The target is a Hikeshi-like N-terminal domain-containing protein from Prymnesiophyceae.

Target sequence: MSFHCIVPGHPPVSANAFKQVASNRWIVTLECQEAINEVVAFVTEPLEPSTALGCHIASPPFEESSWHYLGAITAQAPSVVFKTRLVWTARDALPTCVQFGIELQPTAQLAARPAEMVSVEVLEAGRRIGKDLYEYVASFAAPGGGVPPPGYIVLRGDVFERWLARFNDKCARSGLDWLYNSG

Starting binder sequence: MFFLLLFFIEFIKYVKKNKPKDEEEMKLIIIALLFVIVAYSMGQYEEAKELFEMLKEMLKEREDIDIEVRFERDDDDGEEYIIIIVRRRRRR

Folding the sequences together gives this model.
Amino acid sequence: MSFHCIVPGHPPVSANAFKQVASNRWIVTLECQEAINEVVAFVTEPLEPSTALGCHIASPPFEESSWHYLGAITAQAPSVVFKTRLVWTARDALPTCVQFGIELQPTAQLAARPAEMVSVEVLEAGRRIGKDLYEYVASFAAPGGGVPPPGYIVLRGDVFERWLARFNDKCARSGLDWLYNSG
Amino acid sequence: MFFLLLFFIEFIKYVKKNKPKDEEEMKLIIIALLFVIVAYSMGQYEEAKELFEMLKEMLKEREDIDIEVRFERDDDDGEEYIIIIVRRRRRR
């Protein structure tokens, strides 16, 4: 196996430093003297086009639900920088260590992996999408411009289609970047 | 293809796990409900059902909050309306 990872300020980690935990899965523990905001992972020998290395990160308690998918190393992307900053923004305190994991998988499974995007980045995107939707819905006044009774939200049935159309239009122009602008 | 359902699932998991403060929690619960309705509007009925079950499980821990969703059709214009009613039982 020819995979490696680098965290700035840490010694490089080669495949032989990983602990194999399944026939197709390896993990390494990374000590957290400081927040780990990036992990660079790569291979030193070409991958077969049908083979991918899924990359994951977890913080304590290292249960199955602790693991977040970061992305994959493929034959077309043999080195990748994974952003892990959002892991720290969701925690009260810096953990003493994290685990970085590699899973060997068929490249064809990557099409299904968009539904399994990195939990930390997906969560932050979800929060911002939720805020956009909430504010869109909240911008509606009752017919006649009055304030609805407390606890009531009255929406035309097409409001979500209209929001979806607006959301899709914004995403077509700039991907998800508009979610992260200071607006 | 959209990955909106993934965003919705992870958001609801977060809200269920972290149990935010009362005022913030109400807003997050409403957002979770809006996500269920969006999934339904997209024709993703099995996914919307799964999201709704997650929301119901979260609400079992909040006996002071009651949420009602009604789908009503206005006979005059044939339009459908979604009415969301969120009630909080007052504390003593």
């Amino acid at each position: 196996m020819s995979f490696h990872c680098i965290v700035p300020g840490h010694p490089p980690v080669s495949a032989n430093a990983f602990k194999q935990v399944a026939s197709n899965r390896w993990i390494v523990t990374l000590e957290c003297q400081e927040a780990i905001n990036e992990v660079v992972a790569f291979v030193t020998e070409p991958l077969e086009p049908s083979t991918a290395l899924g990359c994951h990160i977890a913080s304590p308690p290292f249960e199955e639900s602790s693991w977040h998918y970061l992305g994959a190393i493929t034959a077309q992307a043999p080195s990748v920088v994974f952003k892990t900053r959002l892991v720290w923004t969701a925690r009260d305190a810096l953990p003493t260590c994290v685990q970085f994991g590699i899973e060997l998988q068929p490249t064809a499974q990557l099409a299904a992996r968009p539904a399994e995007m990195v939990s930390v980045e997906v969560l932050e995107a979800g929060r911002r999408i939720g805020k956009d939707l909430y504010e869109y819905v909240a911008s509606f006044a009752a017919p006649g411009g009055g304030v609805p009774p407390p606890g009531y939200i009255v929406l035309r049935g097409d409001v979500f289609e209209r929001w979806l159309a607006r959301f899709n239009d914004k995403c077509a122009r700039s991907g998800l970047d508009w979610l992260y602008n200071s607006g | 293809m959209f990955f909106l359902l993934l965003f919705f699932i992870e958001f609801i998991k977060y809200v269920k796990k972290n149990k935010p403060k009362d005022e913030e929690e109400m807003k997050l619960i409403i957002i979770a409900l809006l996500f269920v309705i969006v999934a339904y509007s997209m024709g993703q009925y099995e996914e919307a059902k799964e999201l709704f079950e997650m929301l119901k499980e979260m609400l079992k821990e909040r006996e002071d909050i009651d949420i009602e969703v009604r789908f009503e059709r206005d006979d005059d214009d044939g339009e459908e309306y979604i009415i969301i009613i969120v009630r909080r039982r007052r504390r003593r």

All structures and binding effects here are computed estimates that only experiments could confirm.

Suppose the binder carried Ile30→His + Ile31→Arg + Leu34→Ile + Phe35→Leu. Would its predicted binding be poorer? Yes, far poorer, with no reliable pose. These second-helix residues originally cover the target's Ile129, Gly130, Leu133, Tyr134 and Phe160, a largely nonpolar surface that probably suits histidine and arginine badly. The starting design remains the parent, the best design so far, on which each variant is built.

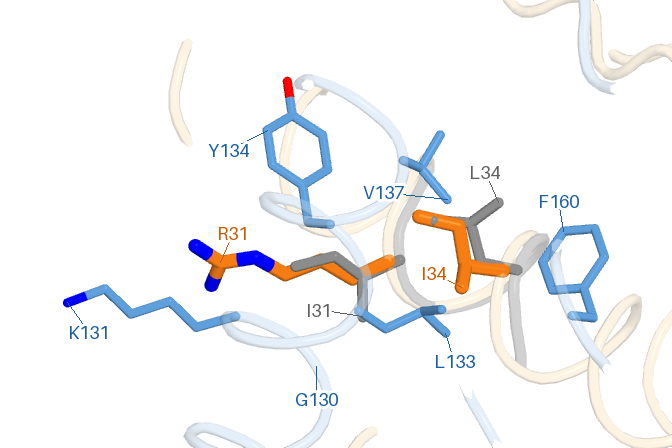
Leu34→Ile and Ile31→Arg, laid onto the parent's pose near target Gly130, Leu133 and Tyr134, with old side chains gray, new ones orange and target residues blue. Each close-up shows one of several predicted models, with close polar atoms joined by dashes; a bond that most other predictions lack is treated as absent in the text.

Does the Phe3→Tyr + Phe7→Met + Arg70→Phe + Glu80→Leu variant outperform the parent in predicted binding? No, it underperforms. In the first helix, Phe7 lies against the target's Val122, Ala125, Ile129 and Leu176. The slimmer methionine loses Ala125 and Leu176, a plausible cause, though binder Tyr14 also loses its hydrogen bond to target Arg127.

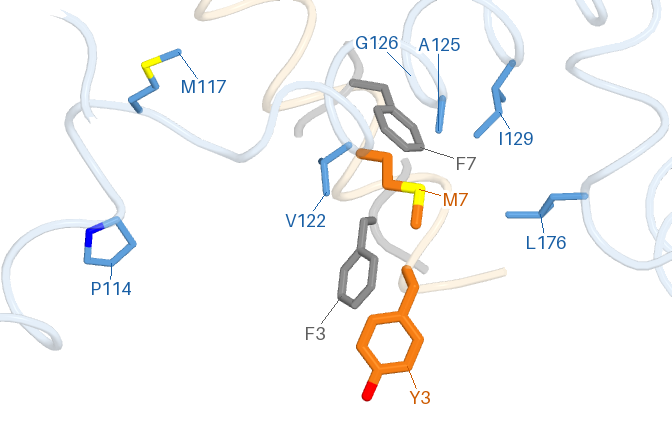
Phe7→Met and Phe3→Tyr, with target Val122, Ala125, Ile129 and Leu176.

After Leu6→Ile + Phe7→Lys + Glu10→Lys + Phe11→Ile, how well is the binder expected to bind? Far less well, and it cannot be placed with confidence. The original residues face the target's helix around Val122 and Arg127. Putting a charge into Phe7's hydrophobic site is a likely cost.

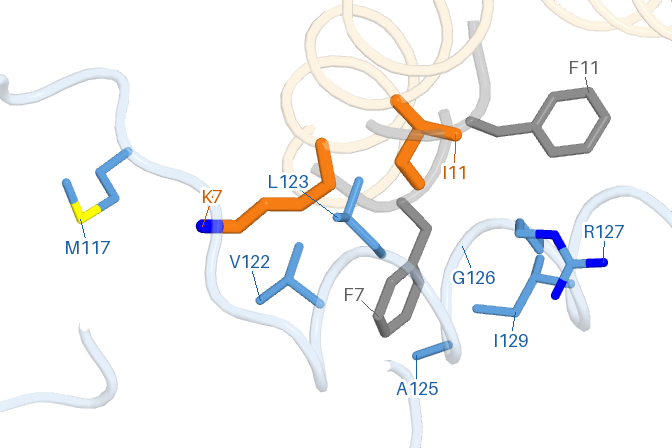
Phe7→Lys and Phe11→Ile, with target Val122, Arg127 and Ile129.

True or false: the Phe7→Leu + Glu10→Met variant and the parent are predicted to bind about equally? False; the variant does far worse and has no dependable pose. Leucine is hydrophobic but lacks phenylalanine's broad ring, while methionine cannot reproduce Glu10's hydrogen bond to target Ser119. Either could matter.

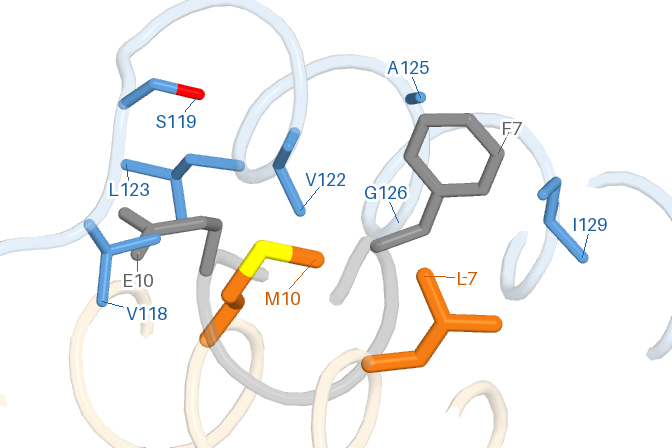
Phe7→Leu and Glu10→Met, with target Ser119, Val122 and Ile129.

Suppose Val38→Ile + Glu80→Ser + Ile83→Leu + Ile85→Val were present. Would modelled binding be poorer? Yes, and the pose becomes uncertain. Val38 nestles against the target's Phe160, Trp163 and Leu164, where a larger residue may not fit. The other mutations alter the binder strand that pairs with the target's, including side chains resting on target Tyr152 and Val154.

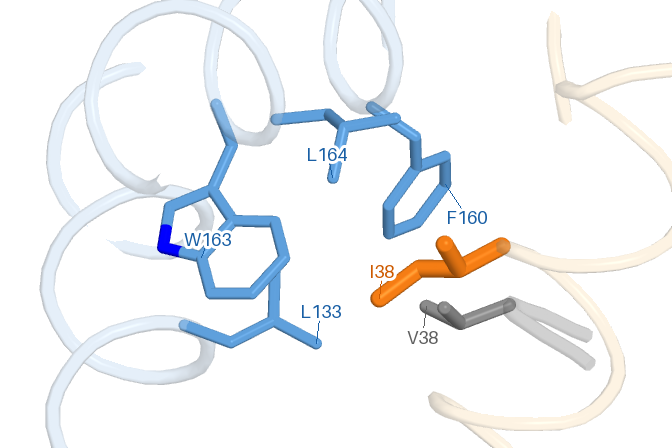
Val38→Ile, with target Phe160, Trp163 and Leu164.

Does Leu4→Ala + Ile37→Leu beat the parent in the predictions? No, they perform alike, and the parent stays. Leu37 still meets target Phe160. Ala4 gives up leucine's contacts with target Ile129 and Phe167, which seem dispensable, although binder Leu28 newly reaches target Arg127 and may compensate.

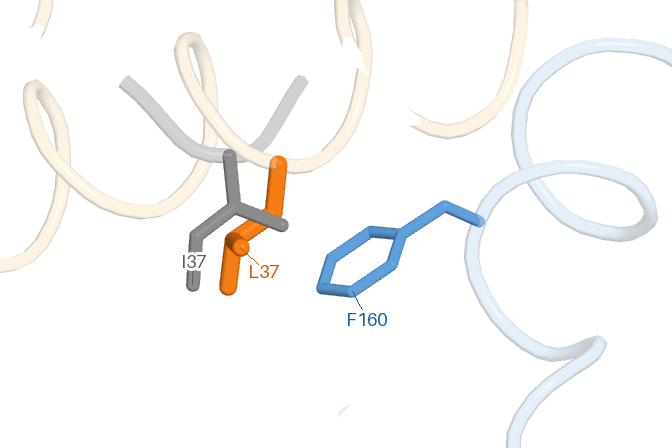
Ile37→Leu, with target Phe160.

After Leu6→Lys + Val86→Ile, how good is predicted binding? About as good as before, so neither is kept. Lys6 loses leucine's contact with target Val122. Position 86 retains its hydrogen bond to target Gly151, a backbone interaction that needs no particular side chain.

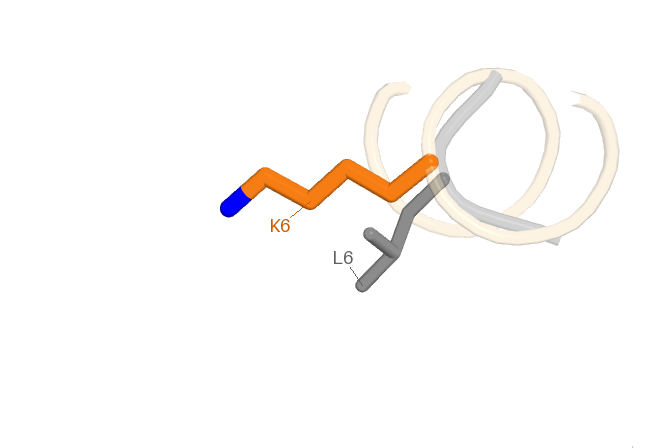
Leu6→Lys, with the old binder laid onto the new pose and no target residue close enough to draw.

True or false: Phe7→Met + Leu34→Ala + Phe35→Leu + Ile85→Arg leaves computed binding about equal? False; it is worse, without a trustworthy pose. Both helices lose bulk that covered the target's Ile129 and Leu133, and a charged residue replaces the isoleucine on target Tyr152. Thinner hydrophobic packing is a reasonable explanation.

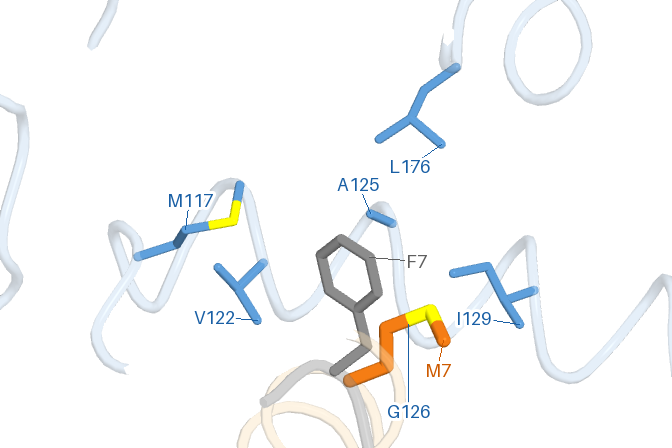
Phe7→Met, laid onto the parent's pose near target Val122, Ala125 and Ile129.

Suppose the binder had Phe3→Tyr + Val38→Ala + Glu80→Asp + Ile82→Val. Would it be a poorer binder in the model? Yes, a poorer one. Ala38 keeps target Phe160 but no longer reaches Trp163 or Leu164, and Val82 loses isoleucine's packing against target Gly157 and Phe160. The strand's backbone bonds survive, suggesting that they cannot make up for lost packing.

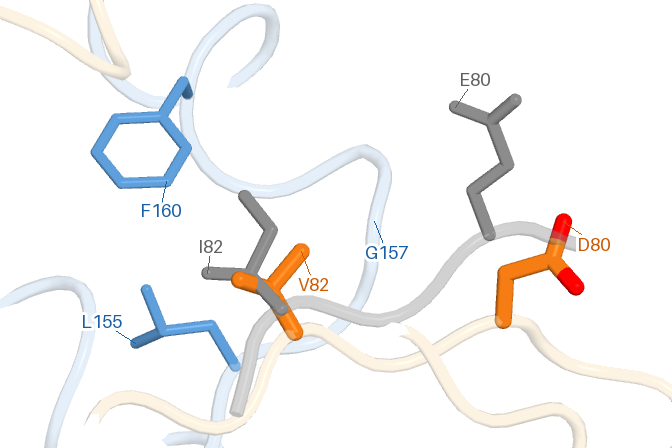
Ile82→Val and Glu80→Asp, with target Leu155, Gly157 and Phe160.

Does Met1→Ser + Phe11→Tyr outperform the parent in predicted binding? Yes, and this variant becomes the parent. Position 1 has no lasting target contact either way, and Tyr11 lies against target Arg127 as phenylalanine did. A ring with a hydroxyl may suit that charged neighbor, but the contacts do not explain the gain; binder Tyr14 even loses its hydrogen bond there.

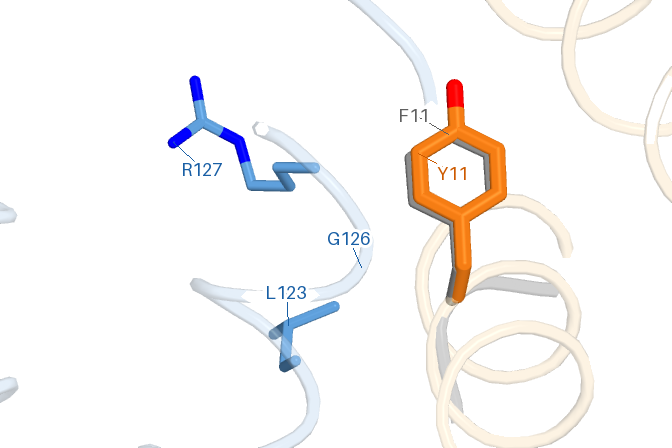
Phe11→Tyr, with target Leu123, Gly126 and Arg127.

After Leu4→Pro + Glu79→Arg + Ile84→Val + Val86→Met, how well is the binder expected to bind? Less well than its parent. Loop residue Glu79 forms a salt bridge with target Arg156, and arginine replaces that attraction with likely repulsion. Pro4 also trades target Ile129 for Trp163, while binder Leu34 and Phe35 lose some packing, so the blame may be shared.

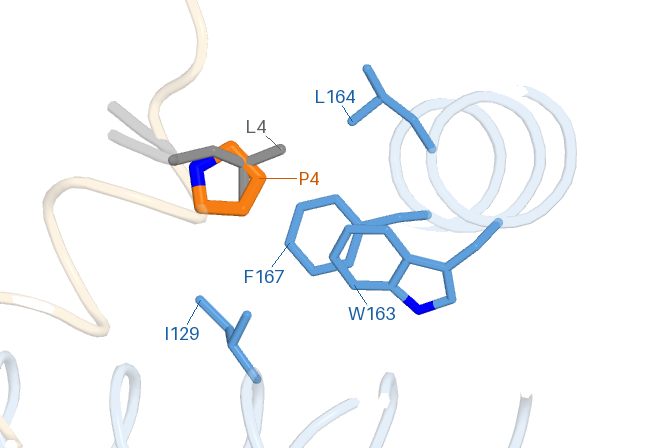
Leu4→Pro, with target Ile129, Trp163 and Phe167.

True or false: the Tyr11→Phe + Lys27→His + Val38→Ile variant is predicted to match the parent? False; it is far worse, with no convincing pose. Phe11 was compatible with a pose in the starting design, so suspicion falls on replacing Lys27, which leans on target Tyr134, or on crowding at position 38. Both variants containing Ile38 lose their pose, though neither isolates it.

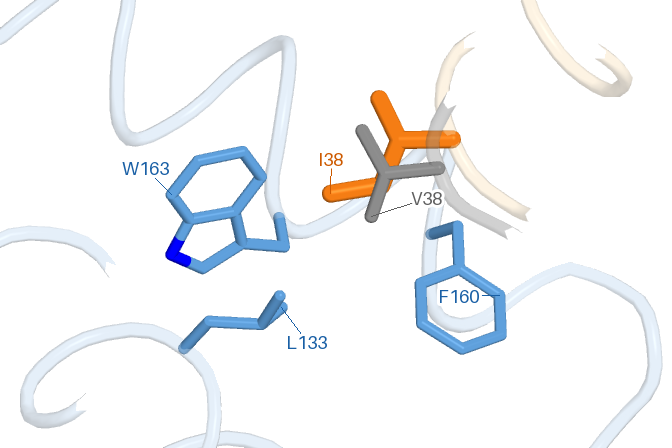
Val38→Ile, with target Leu133, Phe160 and Trp163.

Suppose Met58→Ala + Asp74→Gly + Glu79→Asp were present. Would predicted binding be poorer? No, better, and all are carried forward. Positions 58 and 74 make no steady target contact. The shorter Asp79 stays negative but only grazes target Arg156, in place of the salt bridge. Elsewhere, binder Arg87 gains a hydrogen bond to target Tyr152 and Phe7 reaches target Gly126, so the benefit may be indirect.

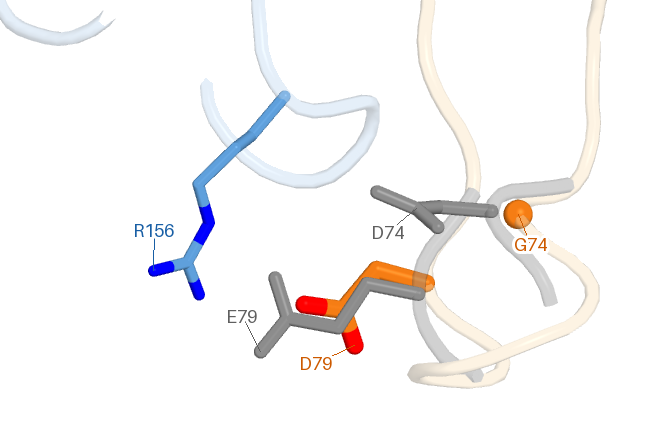
Glu79→Asp and Asp74→Gly, with the old binder laid onto the new pose beside target Arg156.

Does Leu6→Pro + Glu10→Ala + Gly78→Pro + Ile82→Val outperform the parent in the model? Yes, and it becomes the new parent. Pro6 gives up most of leucine's contact with the target's Val40, Phe42 and Val122, while Ala10 still touches Val122. Val82 keeps its backbone bond to target Leu155 and, this time, its packing on Phe160. Pro78 might stiffen its loop, but the contacts offer no clear reason for the gain.

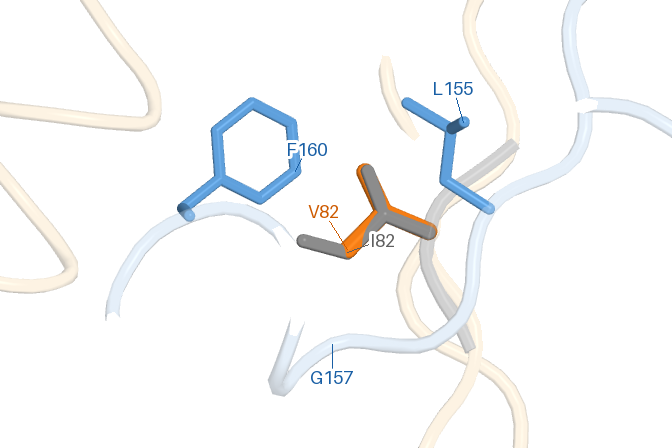
Ile82→Val, with target Leu155, Gly157 and Phe160.

After Ile37→Ala + Ser41→Lys, how well is the binder expected to bind? About as well as before, so the parent stands. Ala37 still touches target Phe160. Where serine only brushed that ring, Lys41 lies along it and forms a salt bridge with target Glu161. Exposed salt bridges often add little, or the smaller residue at 37 may offset this one.

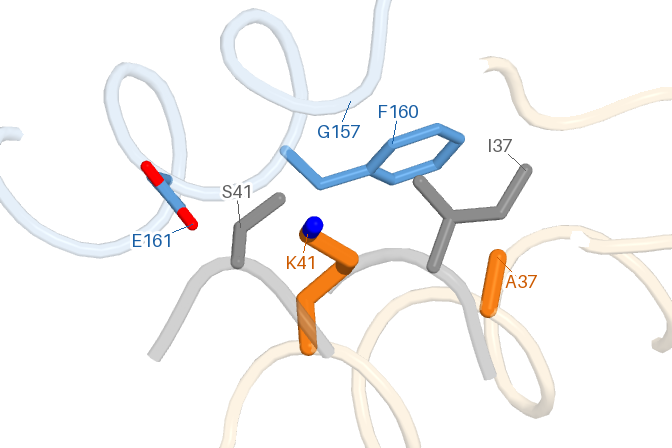
Ser41→Lys and Ile37→Ala, with target Gly157, Phe160 and Glu161.

True or false: Ile30→Thr + Tyr81→Leu leaves predicted binding about equal? True, and the parent is retained. Thr30 keeps isoleucine's contact with target Tyr134 but loses Ile153. Leu81 rests on target Arg156 as tyrosine did, so a ring seems unnecessary there.

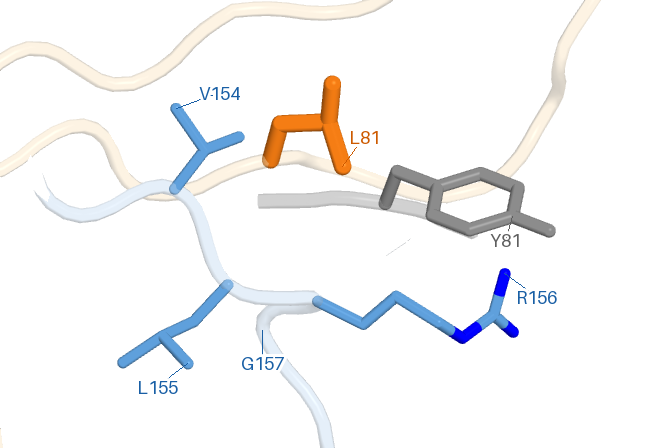
Tyr81→Leu, with target Val154 and Arg156.

Suppose Val38→Thr + Tyr81→Leu were present. Would computed binding be poorer? No, about as good as before, and neither is adopted. Leu81 again meets target Arg156. Thr38 lets go of target Leu133 but holds Trp163. Threonine is nearly valine's shape, suggesting that size matters more here than strict hydrophobicity.

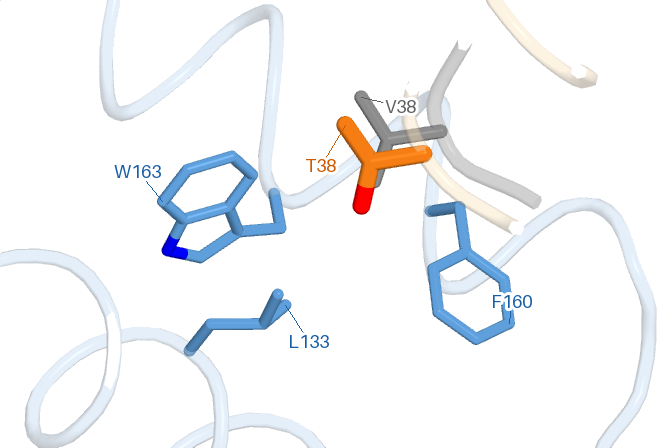
Val38→Thr, with target Leu133, Phe160 and Trp163.

The best design overall carries Met1→Ser + Leu6→Pro + Glu10→Ala + Phe11→Tyr + Met58→Ala + Asp74→Gly + Gly78→Pro + Glu79→Asp + Ile82→Val. It is predicted to bind far better than the start, with a confidently modelled interface.

Final binder sequence: SFFLLPFFIAYIKYVKKNKPKDEEEMKLIIIALLFVIVAYSMGQYEEAKELFEMLKEALKEREDIDIEVRFERGDDDPDEYVIIIVRRRRRR

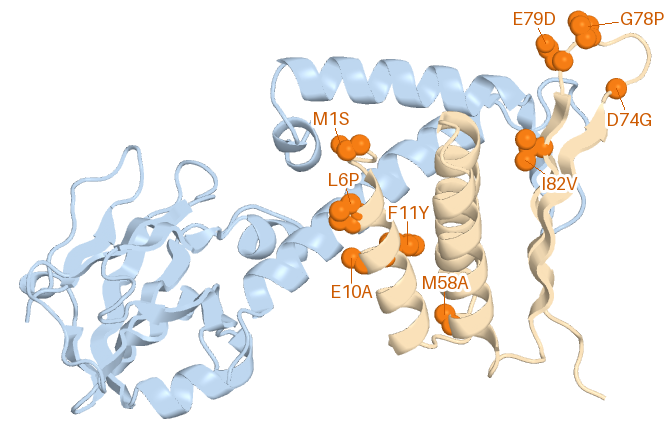
The whole final complex, with the target pale blue, the binder pale orange and side chains that differ from the start as orange spheres.

What does this target want? The predictions favor large hydrophobic residues against its helices: binder Phe7 on target Val122, Ala125, Ile129 and Leu176, and binder Leu34 and Phe35 around target Leu133. They also favor a valine-sized residue at binder position 38 beside target Trp163, and an aromatic one at 11, tyrosine in the best design, against target Arg127.

Along the target's strand, from Gly151 to Gly157, the favored designs pair their backbone through binder positions 80, 82, 84 and 86, with nonpolar side chains at 82, 83 and 85. They keep an acid at 79, which in the final model forms a salt bridge with target Arg156. Binder positions 4, 6, 30, 37 and 81 appear more forgiving.

The predictions argue against replacing Phe7, shrinking Leu34 or Phe35, using alanine or isoleucine at 38, and putting positive charge on the hydrophobic face or opposite target Arg156. Each warning rests on mutations made in combination, so the individual effects remain inferences.